# Reading a nanobody interface with HdeA

The target is the acid stress chaperone HdeA from Rhodospirillales.

Target sequence: MSKSIVTRLAAAALVTGSVLGTAGLAAAQDMNAMYSQYHQAIRAAEVCRDMKLDPATWSKVSTYIDQKINYEIPAGQRLTLIEAAKTDTRVLVEKKGCDSEDVGALLGLYDSELASL

Starting nanobody, numbered sequentially along the chain: QVQLVESGGGSVQPGESLRLSCQASGRIFGKLAMAWYRQAPGKQRELVARITSQGYLQYGDSAWGRFTISRDNTRNTVYLQMTSLNVEDTAVYYCNGALYGNGSPGPVKEYWGRGTQVTVSS

Predicted complex (target, then binder):
């Protein structure tokens, strides 16, 4: 229904850890989903608002996001999640438009947490 | 300061194709997000297709799968290729250019063309 593309990314990231126990796996999936969602929000603003991030703003935004995930996602996995988030958000906007509920939620996340950094 | 002039409208039969063009004056075309809107009689104006200055695409529900937007920054021109036209596509088609502030929720400046009529009838 109004579920965002983030749900698909979280499922795709599921089996990467050698973490024992259910709590460790659930925590890793939550951080991957959160990381993906922030990057989807950035991409939504780039697509819907013709936004460009300069290097200084990118540094502030990336630091904020890394702090939210407690620096616990390895760099290679971060790159994979970013590229997937960019692709999934572009496809979502192409299909549903910037005024849809799903894209509006991403733009709302951008406005509430990232736009002022 | 920016003028937008549409061309390529006309009358066609269902199933046919048509290509609209919109030429912009001025030097800021490459900074604009460009779009096509349409308004059929008795209906509200709706987005058909949009392409940002960086080339990202958005299509309205009525256009998905049938229409393609593209731009040529060297000619200051945006195009709408329309295929598989039907009678519900009959409308005035308007070219739109929007200049955004960095990350702003809406455009800081908008430009509109006068529109070009597309009529699909058998």
């Amino acid at each position: 229904m109004s579920k965002s593309i983030v749900t698909r990314l979280a499922a795709a990231a599921l089996v990467t850890g050698s973490v024992l126990g259910t709590a460790g796996l659930a925590a890793a999936q939550d951080m991957n989903a959160m990381y993906s969602q922030y990057h989807q929000a950035i991409r939504a603003a780039e697509v819907c608002r013709d936004m460009k991030l300069d290097p200084a703003t990118w540094s502030k935004v990336s630091t904020y996001i890394d702090q939210k995930i407690n620096y616990e996602i390895p760099a290679g996995q971060r790159l994979t999640l970013i590229e997937a988030a960019k692709t999934d958000t572009r496809v979502l906007v192409e299909k549903k438009g910037c005024d849809s509920e799903d894209v509006g939620a991403l733009l709302g996340l951008y406005d509430s947490e990232l736009a002022s950094l | 300061q920016v003028q937008l002039v549409e061309s390529g409208g006309g009358s066609v039969q269902p199933g046919e194709s048509l290509r609209l063009s919109c030429q912009a004056s001025g030097r800021i075309f490459g900074k604009l997000a460009m779009a096509w809107y349409r308004q059929a009689p008795g209906k509200q104006r709706e987005l058909v297709a949009r392409i940002t200055s960086q080339g990202y695409l958005q299509y309205g529900d009525s256009a998905w799968g049938r229409f393609t937007i593209s731009r040529d920054n060297t000619r200051n021109t945006v195009y709408l290729q329309m295929t598989s036209l039907n009678v519900e596509d009959t409308a005035v088609y308007y070219c739109n250019g929007a200049l955004y502030g960095n990350g702003s929720p809406g455009p800081v400046k908008e430009y509109w063309g006068r529109g070009t009529q597309v009529t699909v009838s058998s």

Both the complexes and the binding outcomes described here are computed predictions, not measurements.

## CDR3 and the end of CDR2

The first design makes the change Y100->V in the nanobody's CDR3, where the tyrosine lies against the target's loop residue D50 and its neighbour R49. It scores far below the starting nanobody, which remains the reference, the best design so far. The model cannot place the variant with confidence, perhaps because valine is too short to cover the same surface.

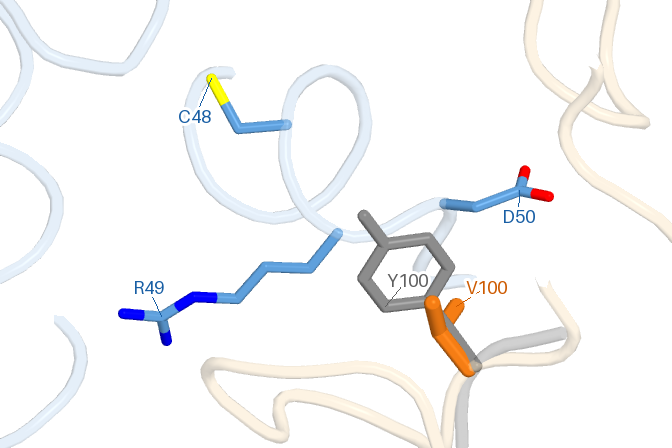
Y100->V beside target C48, R49 and D50, with the old side chain gray, the new one orange and target residues blue. In every panel, a dashed line is a polar contact in that particular model; the text follows the consensus of the predictions, so the two can differ.

In CDR2, Y59->F removes the hydroxyl from a tyrosine that only grazes the target's E94. The modelled interface improves, and this design becomes the reference. F59 rests against E94, and their backbones form a hydrogen bond. Losing the hydroxyl may let this stretch settle closer to the target helix.

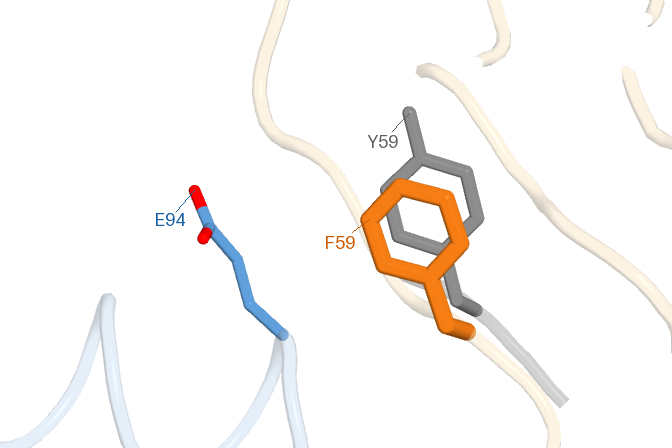
Y59->F with target E94.

S104->Y puts a large ring on a CDR3 position that is only marginally in contact with target R49. The design scores level with the reference and is not kept. The tyrosine hardly reaches R49 either, so its bulk seems to go unused, while binder Q54 loses contact with target K52.

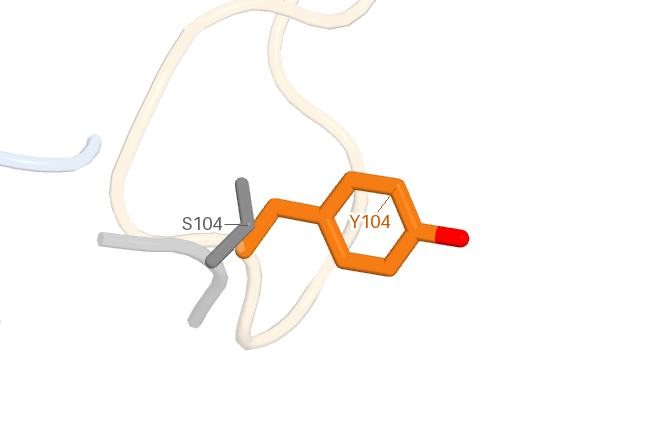
S104->Y, with no target residue near enough to be drawn.

Next door, P105->N replaces a proline that leans on target R49. The prediction is essentially unchanged, and the proline stays. Asparagine hydrogen-bonds to R49, apparently an even trade for the ring's contact.

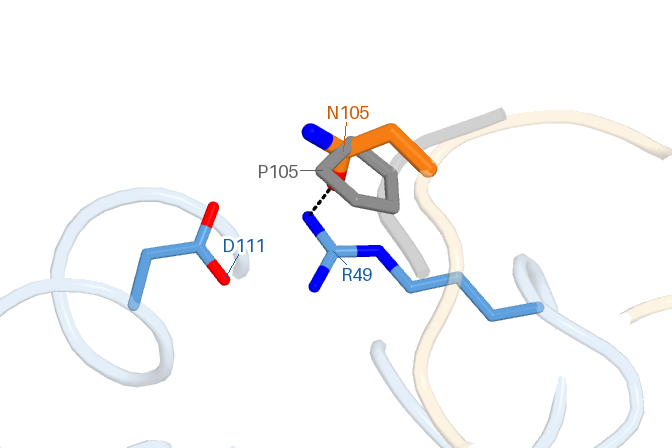
P105->N with target R49 and D111.

## Around the target's D50 and E94

The CDR2 residue S53 hydrogen-bonds to target D50 through both backbone and side chain. With S53->D, the predicted loss is large, and no reliable binding arrangement emerges. A likely cause is that a small hydrogen-bond donor gives way to a negative charge facing another negative charge.

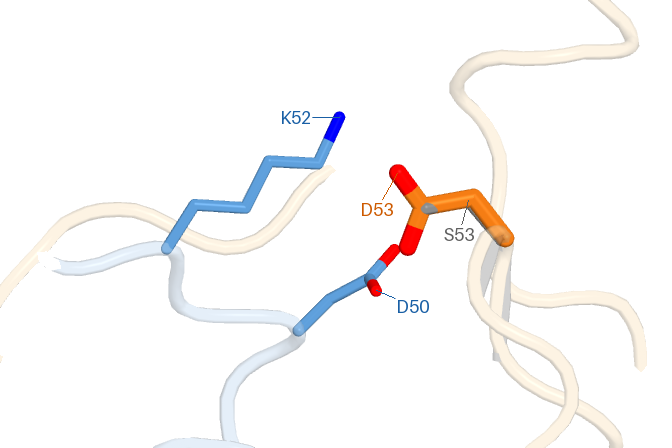
S53->D, overlaid on the reference pose, with target D50 and K52.

L57->F enlarges a CDR2 leucine that sits against target E94. The modelled interface deteriorates. The ring still meets E94, and binder S53 gains a hydrogen bond to target K52, but the backbone bond between F59 and E94 disappears. Binder Q58 also loses target G97, and the framework residue W64 loses target K95. The bulkier side chain may be nudging its neighbours away.

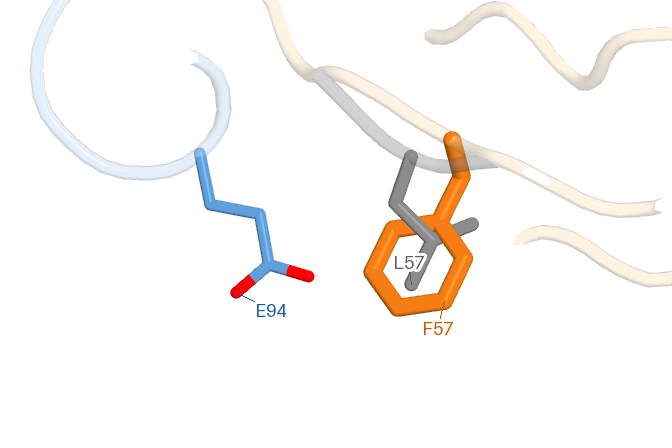
L57->F with target E94.

Back in CDR3, Y100->D offers an acid in place of the ring that covers target R49 and D50. This design scores far below the reference, with no dependable placement on the target. Although pairing with R49 might seem attractive, aspartate gives up the ring's surface and probably brings its charge too near D50.

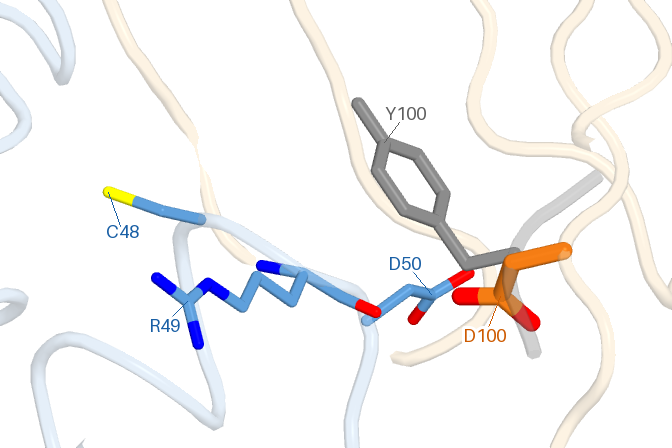
Y100->D, superposed on the reference pose, with target C48, R49 and D50.

F59->M substitutes a flexible chain for the binder ring that lies on target E94 and shares a backbone bond with it. The result is a predicted loss. Methionine only brushes E94, and the bond is gone. Since tyrosine also lacks this bond, the site seems to want phenylalanine's particular fit rather than just any ring or hydrophobic group.

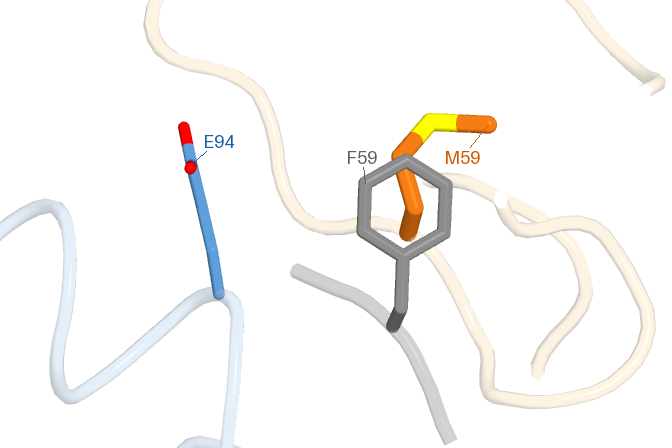
F59->M with target E94.

P105->Q puts a longer amide where the binder's proline meets target R49. There is no appreciable predicted gain or loss, and the reference stands. Glutamine keeps the contact with R49, suggesting that proline's rigidity is dispensable.

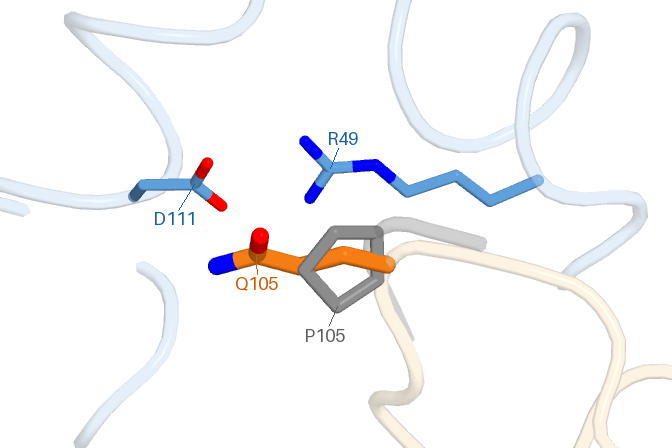
P105->Q with target R49 and D111.

L57->M exchanges the binder's branched leucine, in contact with target E94, for an unbranched chain of similar size. The design scores below the reference. Methionine makes little contact with E94, and the F59 backbone bond is lost again. Both replacements at position 57 break that bond, so leucine's shape probably helps hold this segment in place.

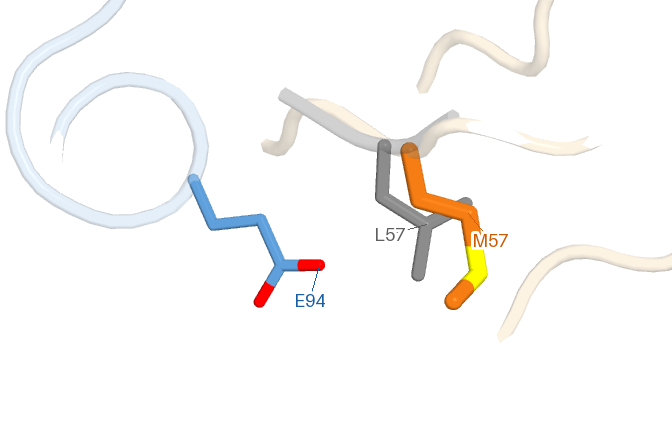
L57->M with target E94.

S53->N brings a neutral amide to the binder position that bonds twice to target D50. The modelled interface deteriorates sharply. Asparagine retains a hydrogen bond to D50, but the one from the backbone is lost. Charge alone therefore seems not to explain the aspartate result, as both side chains may be too large for serine's close approach.

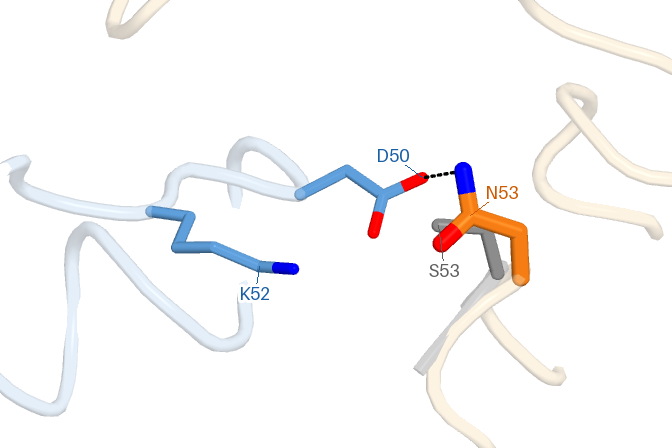
S53->N with target D50 and K52.

## CDR3 along the target's R49

G103->F adds a bulky side chain to a binder glycine whose backbone hydrogen-bonds to target R49. A large predicted loss follows. The phenylalanine touches target A115 instead, and the bond to R49 vanishes. Glycine probably permits a backbone shape or closeness that the ring cannot accommodate.

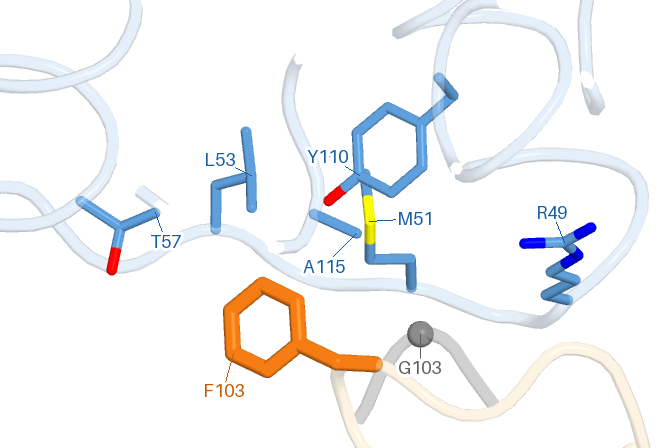
G103->F with target R49, M51, L53, T57, Y110 and A115.

P105->G strips away the binder ring that rests on target R49. This design scores below the reference. Glycine scarcely contacts R49, and binder Q54 loses target K52. Given that asparagine and glutamine are tolerated, position 105 appears to need some side chain that reaches R49, though added loop flexibility could also contribute.

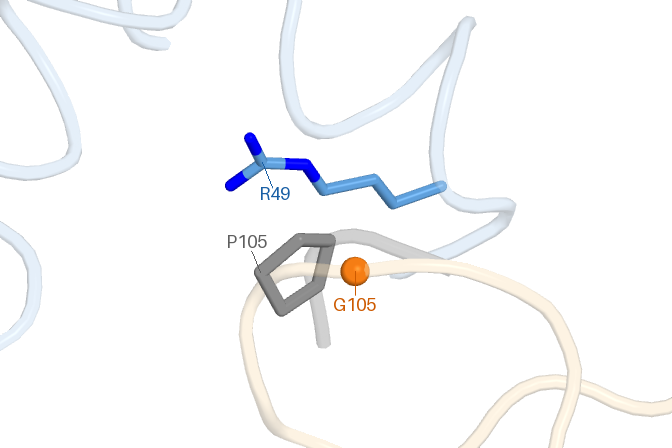
P105->G with target R49.

Y100->N places a small neutral amide where the binder's tyrosine spans target R49 and D50. The modelled interface deteriorates, though less than with valine or aspartate. Asparagine touches R49 and hydrogen-bonds to its backbone, but no longer covers D50, and binder Y56 loses target R43. The new bond may partly compensate for the missing ring.

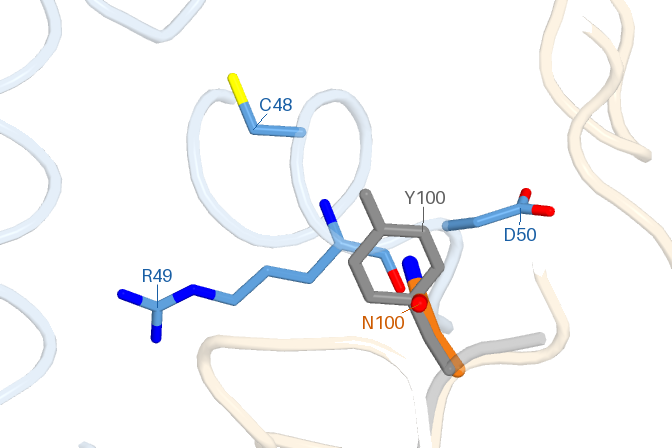
Y100->N with target C48, R49 and D50.

## CDR2 against the helices and the C98 loop

Y56->F takes the hydroxyl off a CDR2 ring that, in the reference, lies against the target's helical residues R43, V47 and R90. The change brings a predicted gain and joins F59 in the new reference. Phenylalanine keeps those contacts and adds target E46. A plain ring may sit better among V47 and the hydrocarbon portions of these charged side chains.

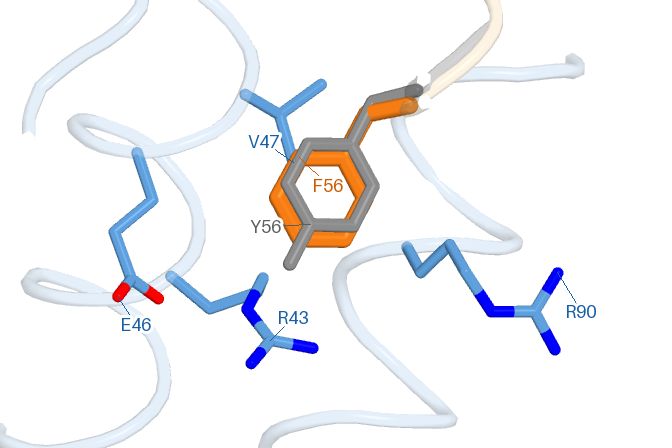
Y56->F with target R43, E46, V47 and R90.

Q58->E turns a binder amide next to target G97 and C98 into an acid of nearly the same shape. It scores above the reference and is carried forward. Glutamate preserves both contacts and adds a hydrogen bond to the C98 backbone. A carboxylate is a strong acceptor for a backbone NH, which plausibly explains the gain.

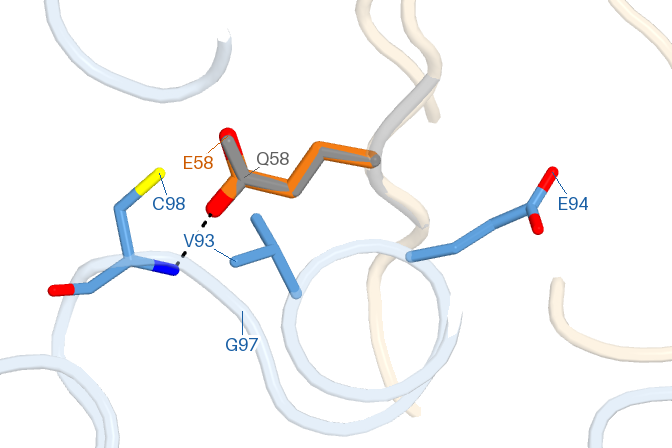
Q58->E, with the previous binder overlaid on the new pose, beside target V93, E94, G97 and C98.

## The target segment from V47 to D50

Y100->E tests a longer acid in place of the binder ring over target R49 and D50. The predicted loss is large, and the model finds no convincing way to seat the variant. Extra reach does not rescue an acid here. All four substitutes fall short of tyrosine, which suggests that its broad aromatic surface matters.

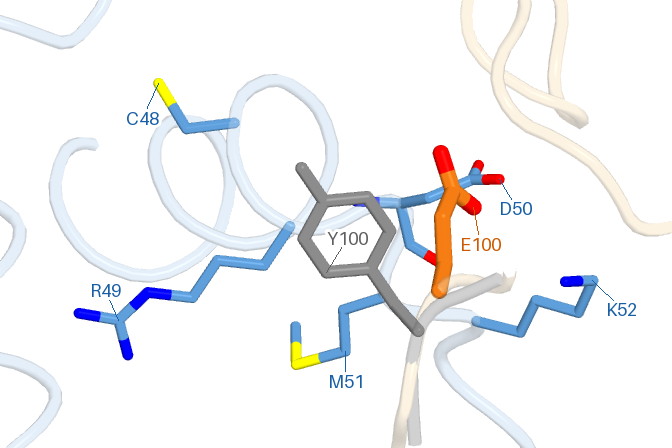
Y100->E, laid over the reference pose, with target C48, R49, D50, M51 and K52.

R50->Y replaces a CDR2 arginine that hydrogen-bonds to the backbone of target V47 and touches C48. The design scores far below the reference, and its position on the target is uncertain. A rigid tyrosine probably cannot reproduce the way arginine's long, flexible chain delivers a donor to that backbone.

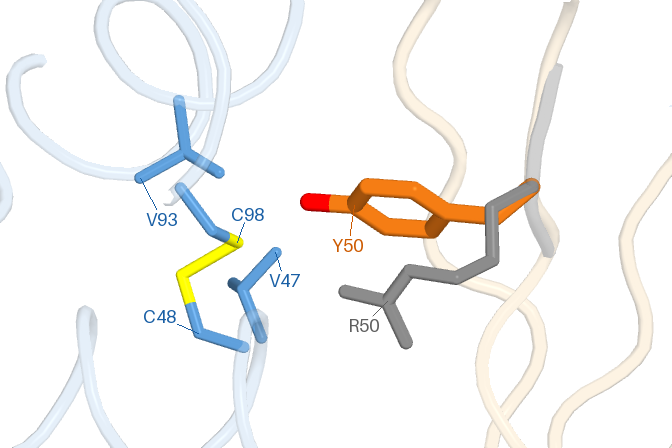
R50->Y, superposed on the reference pose, with target V47, C48, V93 and C98.

## What this target wants

The best design carries Y56->F, Q58->E and Y59->F. It scores far above the starting nanobody, and its interface is modelled with confidence.

Final sequence: QVQLVESGGGSVQPGESLRLSCQASGRIFGKLAMAWYRQAPGKQRELVARITSQGFLEFGDSAWGRFTISRDNTRNTVYLQMTSLNVEDTAVYYCNGALYGNGSPGPVKEYWGRGTQVTVSS

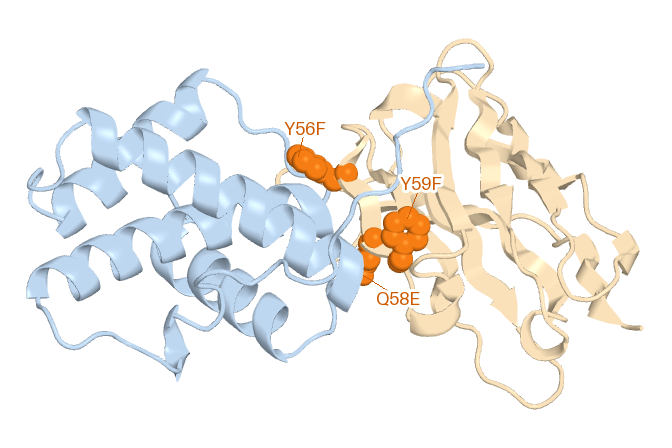
The whole final complex, with the target pale blue, the binder pale orange and the changed side chains as orange spheres.

The predictions favor a binder whose CDR2 carries most of the interface. They favor phenylalanine at 56 against target R43, E46, V47 and R90, and glutamate at 58 to bond with the C98 backbone. Leucine at 57 and phenylalanine at 59 suit target E94, where they appear to support a bond between the two backbones.

Around target V47 to D50, the predictions favor keeping the binder's R50 as a long donor, S53 as a small one, Y100 as a broad ring and G103 free of a side chain. Position 105 accepts proline or an amide that reaches R49, while a ring at 104 adds nothing.

The changes to avoid, by these predictions, are added bulk at 53 or 103, acids at 53 or 100 near target D50, smaller side chains at 100, glycine at 105, tyrosine at 50, and substitutions at 57 or 59 that undo the backbone bond to E94.